The target was a molybdopterin dinucleotide-binding domain-containing protein from the Asgard group of archaea, and the binder was a 69-residue minibinder.

Target sequence: MNDEGVNVVLTSGRTLKQGRGMELGKLNQEYIDAVAICEIDKSTFSALGVEEGDPVRIETTYGSVVVRSALDRRAEPGVAFIPCGPYANVILDSDTSESGMPGFKTMDAKILPAKGESILSTEELLKIMTEGS

Starting binder sequence: SPNFPFEIADRYDRGEVTADEAVALMKRRTEEFLAGFPKGSRRWRRLRNAFYDTIDYSAGAIYEREAQQ

Here is the predicted structure of the unmutated complex.
Amino acid sequence: MNDEGVNVVLTSGRTLKQGRGMELGKLNQEYIDAVAICEIDKSTFSALGVEEGDPVRIETTYGSVVVRSALDRRAEPGVAFIPCGPYANVILDSDTSESGMPGFKTMDAKILPAKGESILSTEELLKIMTEGS
Amino acid sequence: SPNFPFEIADRYDRGEVTADEAVALMKRRTEEFLAGFPKGSRRWRRLRNAFYDTIDYSAGAIYEREAQQ
């Protein structure tokens, strides 16, 4: 099969609170681990042919970003979730809430395998945002 | 460096500032950084959202530590 990506509806929202009892000197990596992730339904995950934790690329009309994949067994088919944060900000419309529902964002996205690609640090990502590219 | 919320959390962890001082400093540094961009612009909004999400995470970790002491 030659289709490299899977079309999904991407959702976003706030997740559970930050690490408790973790060393404060490791908060940056803990944060990356918590927000550089996309939770993907079982059928989409299977179609991608990746293992849990493998990097995936999320593409929207606003941009693209590489994050860690995770299986969400409770997600509806064709639905994916990315936590609020600097990674979601690359690919989601940051200007407004379009649905009329407070704190709820959705849009069309394509997810692709990204084996061998690096997940940018928050510092690297924010520098890119600062420079406008 | 855009990593300053985590750097300030490290200062709290070393006892150099209190929890409230750390969070206030994170917010002040963020607003100073954002002042370099046209308020309300797309870039301003993206950066503001990203920094305040990071601050929320860092502040949560700080206050959780405070509650355990």
């Amino acid at each position: 099969m030659n289709d490299e990506g899977v079309n999904v509806v991407l959702t976003s929202g706030r997740t559970l609170k930050q690490g408790r009892g973790m060393e404060l000197g490791k908060l940056n990596q803990e944060y990356i681990d918590a927000v550089a992730i996309c939770e993907i339904d079982k059928s989409t995950f299977s179609a991608l042919g990746v293992e849990e934790g493998d990097p995936v690329r999320i593409e929207t009309t606003y941009g693209s970003v590489v994050v860690r994949s995770a299986l969400d067994r409770r997600a509806e088919p064709g639905v994916a979730f990315i936590p609020c944060g600097p990674y979601a900000n690359v690919i989601l419309d940051s200007d407004t809430s379009e649905s009329g529902m407070p704190g709820f964002k959705t849009m069309d996205a394509k997810i692709l395998p990204a084996k061998g690609e690096s997940i940018l640090s928050t510092e690297e990502l924010l520098k890119i945002m600062t420079e406008g590219s | 460096s855009p990593n300053f919320p985590f750097e300030i959390a490290d200062r709290y962890d070393r006892g150099e500032v209190t929890a409230d001082e750390a969070v206030a400093l994170m917010k002040r540094r963020t607003e100073e950084f954002l002042a370099g961009f046209p308020k309300g612009s797309r870039r301003w909004r993206r950066l503001r959202n990203a920094f305040y999400d990071t601050i929320d995470y860092s502040a949560g970790a700080i206050y959780e530590r405070e509650a355990q002491q």

The site on the target combined helices and loops from three stretches of the chain: R14 to Y31, C84 to D95, and T122 to the C-terminus. The binder met this surface with its third helix, parts of its first two helices and nearby loops. All structures were predicted, and the outcomes were computed from them rather than measured. Each variant carried one replacement and was compared with the current lead, the highest-ranking design up to that point.

## Variant 1: D13R

Replacing D13 in the binder's first helix with arginine was predicted to improve binding greatly. The aspartate had rested against target L24, whereas the arginine reached M22, E23 and G25. Binder Y12 also shifted from target L24 to M22, and binder Y57 gained contacts with K17 and the Q18 backbone. A long, positive side chain probably suited the surroundings of acidic E23 better than a short, negative one, although no salt bridge was modelled. This variant became the current lead.

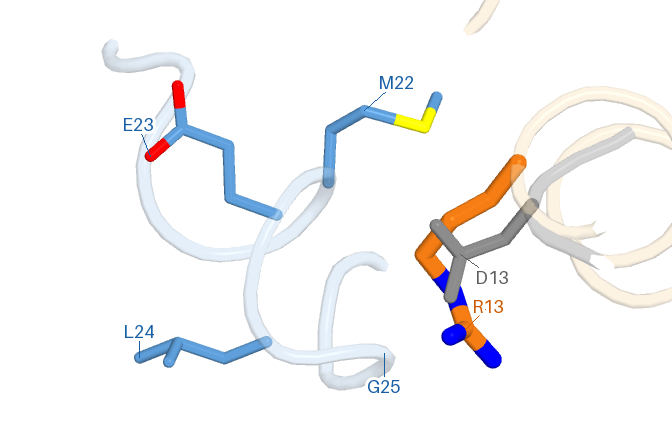
D13R is shown with the old side chain in gray, the new one in orange, and target M22, E23, L24 and G25 in blue. Only one of the repeated predictions is pictured each time, with dashes for its possible hydrogen bonds; the text goes by what most predictions agree on, which may be fewer bonds.

## Variant 2: S58V

The S58V variant, altered in the third helix, ranked lower and was set aside. Serine had only grazed target M22 and L27. Valine settled against L27, but binder R13 lost target E23, and binder Y57 lost its contacts with K17 and the Q18 backbone. The branched side chain may have gained its own contact by displacing more useful ones.

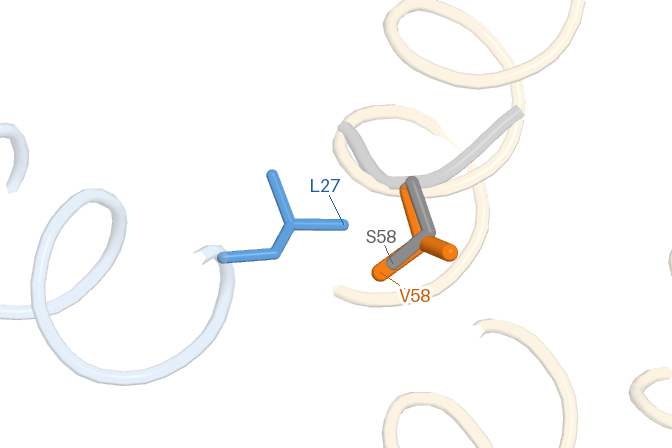
S58V is shown beside target L27.

## Variant 3: N49S

Computed binding went down with N49S in the third helix, so asparagine was retained. It had lain at the fringe of target N89, S94 and S97, while serine formed a hydrogen bond to N89. Elsewhere, binder R13 exchanged target G25 for L24. These contacts did not readily explain the decline.

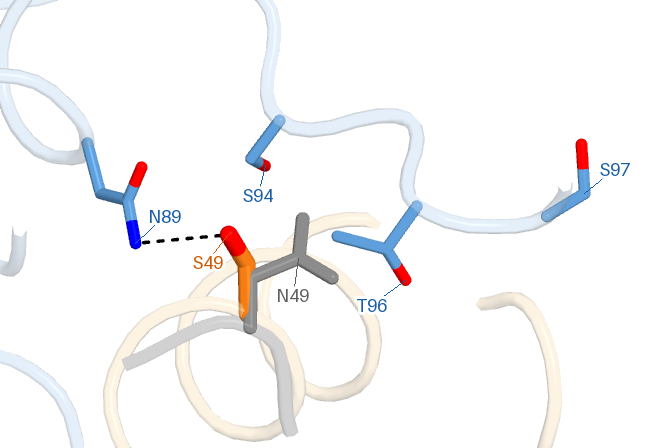
N49S is shown with target N89, S94, T96 and S97.

## Variant 4: Y57R

Y57R, also in the third helix, was predicted to be severely damaging and was not kept. Tyrosine had lain against target K17, L27, E30 and Y31, with hydrogen bonds to E30 and the Q18 backbone. The variant could not be placed reliably on the target, so its contacts were unknown. One possibility is that a charged group was poorly accommodated in this partly nonpolar setting.

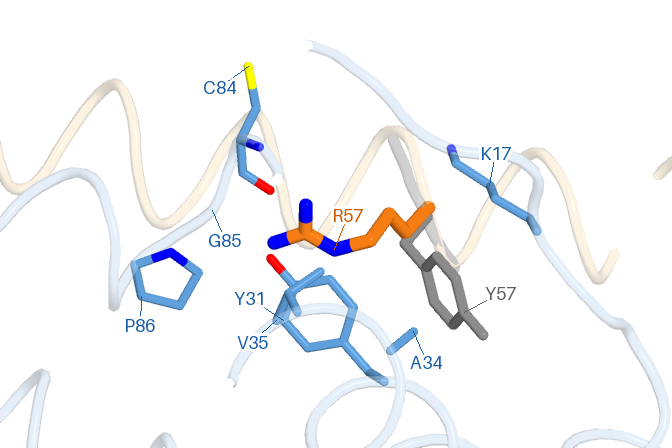
Y57R is superimposed on the earlier design's pose, with target K17, Y31, A34, V35, C84, G85 and P86.

## Variant 5: F33H

With F33H in the second helix, the design ranked far lower, and the current lead stood. Phenylalanine had contacted target T130, and no dependable model of the complex emerged with histidine. That contact alone seemed too little to explain so large an effect, and the more polar ring may also have disturbed the binder's own core.

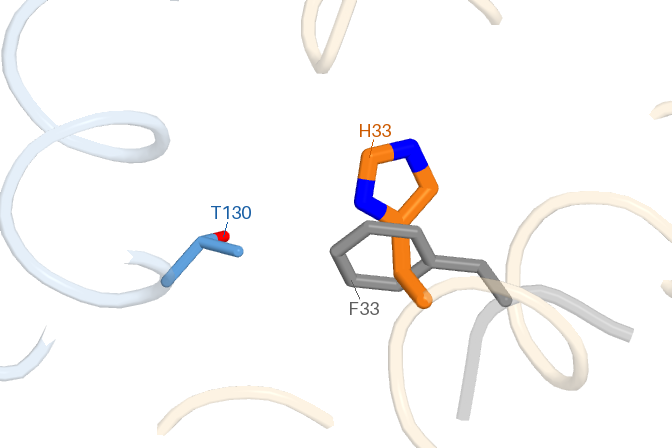
F33H is shown next to target T130.

## Variant 6: D53E

The D53E variant was predicted to bind much more weakly and was dropped. From the third helix, aspartate had both touched target G85 and hydrogen-bonded to its backbone. Glutamate stayed in contact but lost the bond, and binder Y57 lost its bond to the target Q18 backbone. Because the charge was unchanged, the likely cause was the extra methylene group, which would move the carboxylate out of position.

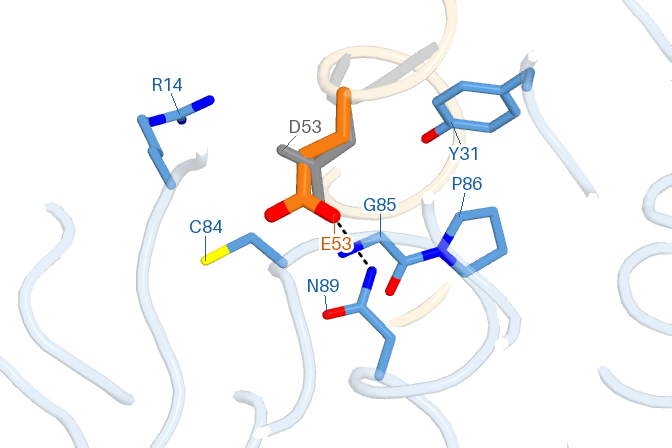
D53E is shown among target R14, Y31, C84, G85, P86 and N89.

## Variant 7: F6L

Computed binding fell sharply with F6L in the first helix, and phenylalanine was retained. Leucine met the same target residues, L27, N28 and Y31, but binder R13, F51 and Y57 lost contact with target E23, L126 and K17, respectively. The broad aromatic ring may have filled this patch more completely and helped seat the rest of the binder.

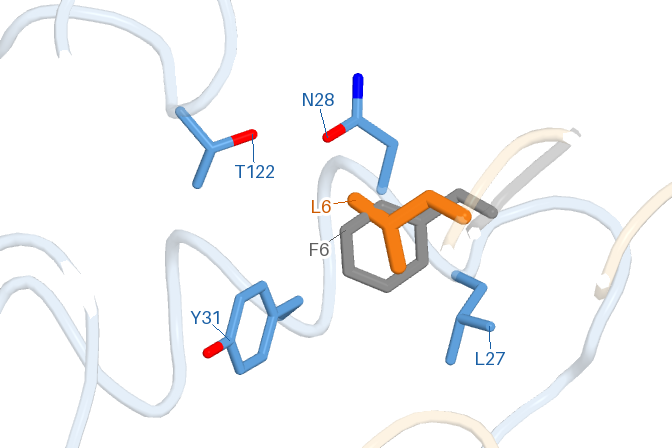
F6L is shown with target L27, N28, Y31 and T122.

## Variant 8: A50S

A50S in the third helix was predicted to be advantageous and joined D13R in the current lead. Serine preserved alanine's contact with target P86 and added a hydrogen bond to N89. Binder R46 also came against target N89 and M129, although binder Y57 lost its bond to the Q18 backbone. The hydroxyl plausibly gave N89 a polar partner while adding little bulk.

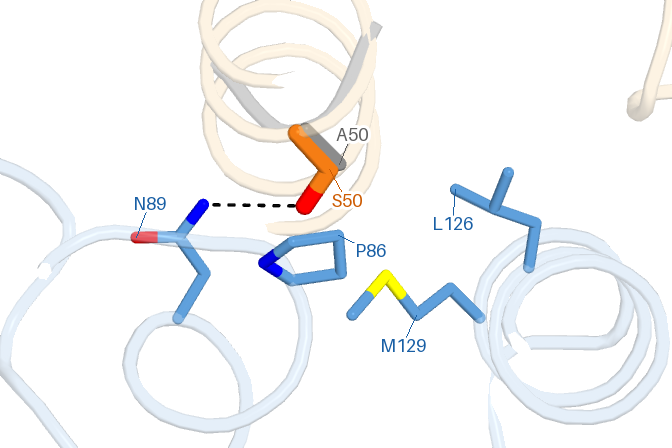
A50S is shown near target P86, N89, L126 and M129.

## Variant 9: P2Q

P2Q, in the binder's N-terminal loop, was predicted to be tolerated, with no clear gain, and was not carried forward. Proline had touched target E123, L126 and K127, of which glutamine kept only L126. Binder L47 meanwhile gained target T130. The lost contacts apparently contributed little or were offset.

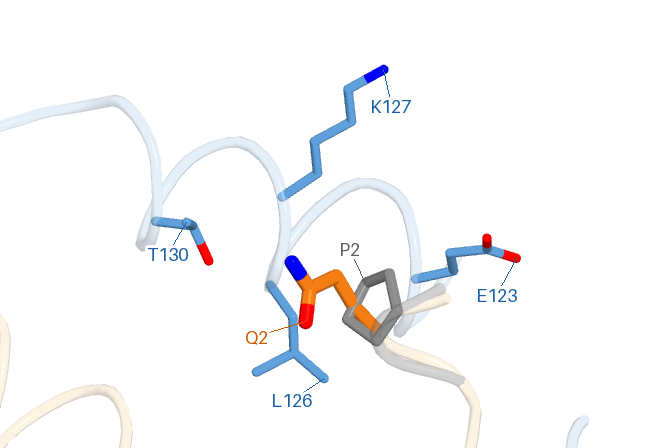
P2Q is shown alongside target E123, L126, K127 and T130.

## Variant 10: S58Y

The replacement S58Y was predicted to impair binding and was not adopted. Where serine had scarcely reached target L27, tyrosine lay against both L27 and Y31. Binder F6 lost those same partners, and binder N3 lost its hydrogen bond to target N28. As with valine, added bulk at position 58 seemed to come at the expense of other binder residues.

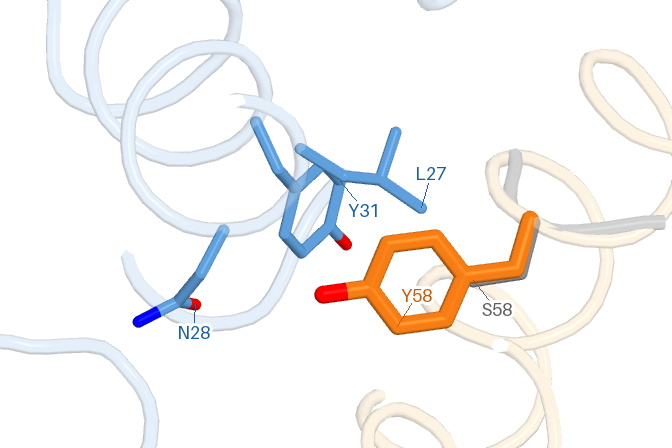
S58Y is shown with target L27, N28 and Y31.

## Variant 11: T54I

Computed binding went up with T54I in the third helix, which was added to the current lead. Threonine had contacted target Y31, and isoleucine spanned both Y31 and P86 without altering contacts elsewhere. A larger, wholly nonpolar side chain was probably a better match for the tyrosine and proline rings.

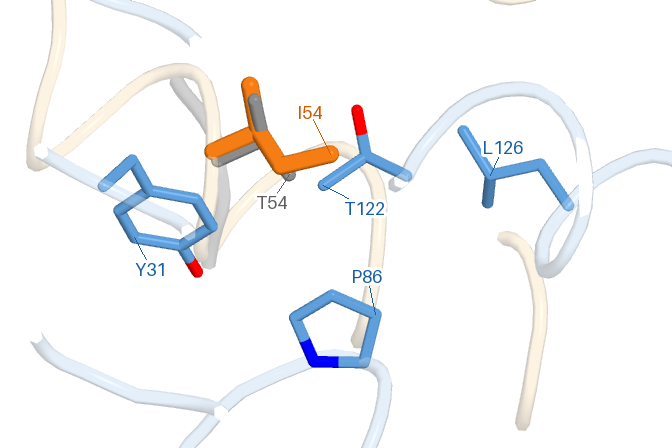
T54I is shown among target Y31, P86, T122 and L126.

## Variant 12: R45H

The R45H variant ranked about level with the current lead, which kept its arginine. That residue, early in the third helix, had only skirted target S94 and D95. Histidine made firmer contact with S94, while binder R43 lost a hydrogen bond to the target G132 backbone. Position 45 appeared to be peripheral.

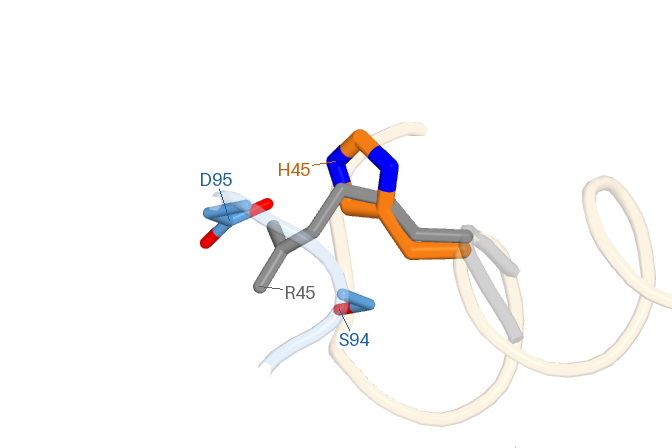
R45H is shown beside target S94 and D95.

## Variant 13: L47N

With L47N in the third helix, the binder was predicted to bind more weakly, so leucine stayed. It had rested on target M129, whereas asparagine only brushed L126, M129 and T130. Binder R43 lost its packing against target T130 and its bond to G132, and binder D53 lost a bond to N89. A polar amide was presumably a poor substitute for hydrophobic contact with methionine.

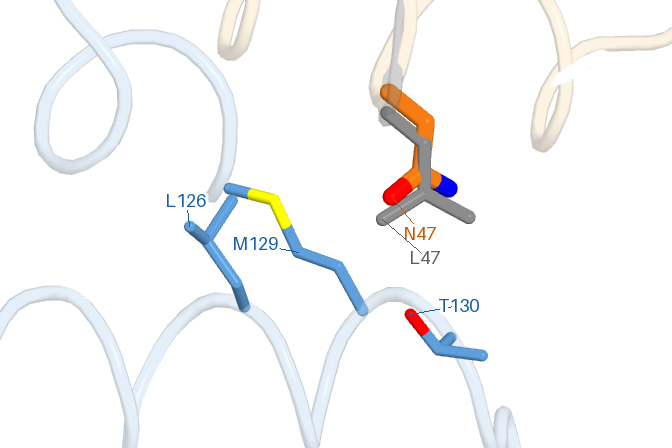
L47N is shown with target L126, M129 and T130.

## Variant 14: I62V

I62V, late in the third helix, lowered computed binding and was set aside. Isoleucine had reached target M22, but valine made no consistent contact with the target, and binder Y12 lost M22 as well. Removing a single methyl group seemed enough to loosen the hydrophobic cluster around this methionine.

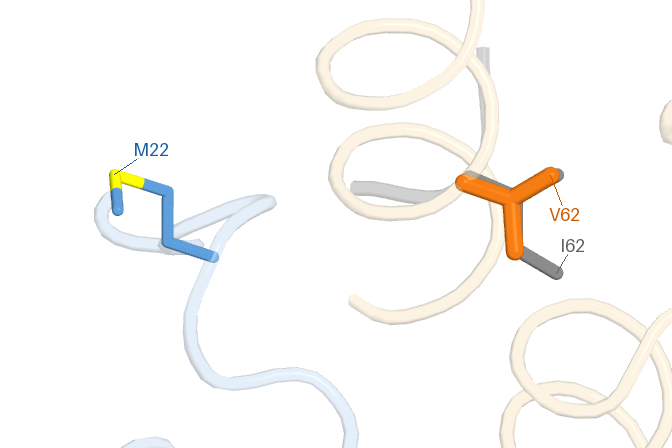
I62V is shown next to target M22.

## Variant 15: L47S

The L47S variant ranked lower and was not kept. Leucine's packing against target M129 gave way to glancing contact with M129 and T130, although binder F33 regained T130. Together with the asparagine result, this suggested that position 47 needed a sizeable nonpolar side chain.

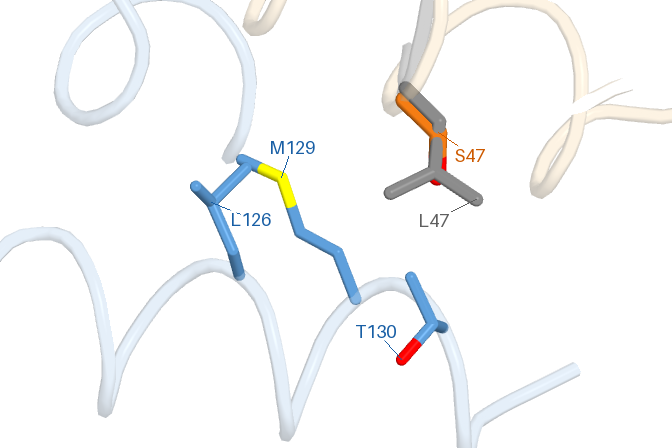
L47S is shown near target L126, M129 and T130.

## Variant 16: Y57T

Y57T left computed binding about the same, and the current lead retained tyrosine. Threonine kept contact with target Q18 and Y31 and added M22, but gave up L16, L27, E30 and the hydrogen bonds made at this position. Binder Y12 and R13 moved from target M22 to L24. The aromatic ring thus appeared dispensable here. Arginine's earlier penalty may have reflected its charge or length, although it was tested before A50S and T54I were present.

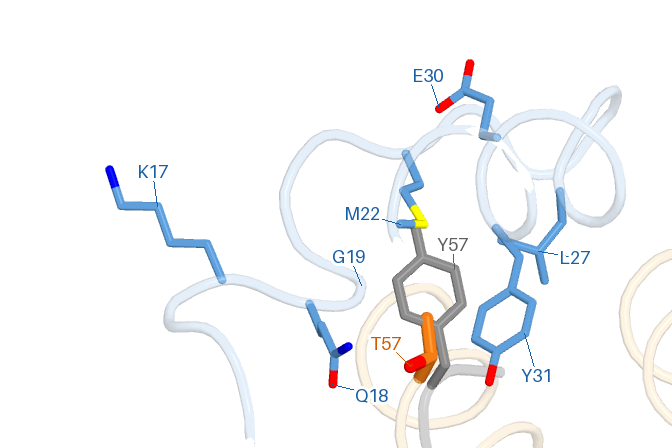
Y57T is shown with target K17, Q18, G19, M22, L27, E30 and Y31.

## The final design and the target's preferences

The best design overall combined D13R, A50S and T54I. It ranked far above the start, and its interface was predicted with confidence.

Final binder sequence: SPNFPFEIADRYRRGEVTADEAVALMKRRTEEFLAGFPKGSRRWRRLRNSFYDIIDYSAGAIYEREAQQ

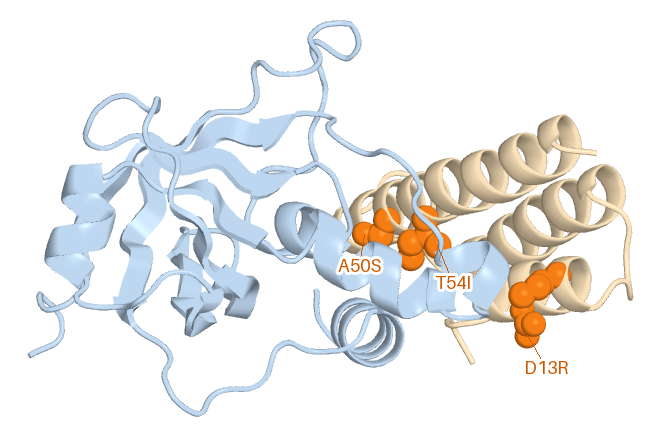
The final complex is shown with the target in pale blue, the binder in pale orange, and the side chains introduced by D13R, A50S and T54I as orange spheres.

The predictions favored a binder whose third helix carried most of the interface through closely fitted nonpolar and polar groups. Hydrophobic side chains were preferred at binder L47 against target M129, I54 against Y31 and P86, and I62 against M22. Short polar ones suited binder S50, bonded to target N89, and D53, bonded to N89 and the G85 backbone. Binder D56 formed a salt bridge with target R14 but was never varied. Outside this helix, the predictions favored arginine over aspartate at position 13, near target M22 and G25, and phenylalanine at positions 6 and 33, even though F33 made no steady target contact in the final model.

Binder positions 2 and 45 tolerated the replacements tried, and position 57 accepted tyrosine or threonine but not arginine. The predictions argued against enlarging S58, lengthening D53, shortening I62, replacing N49 with serine, or placing small polar residues at position 47. A new contact was not sufficient in itself, and at position 58 computed binding was best served by a small side chain that left room for its neighbors.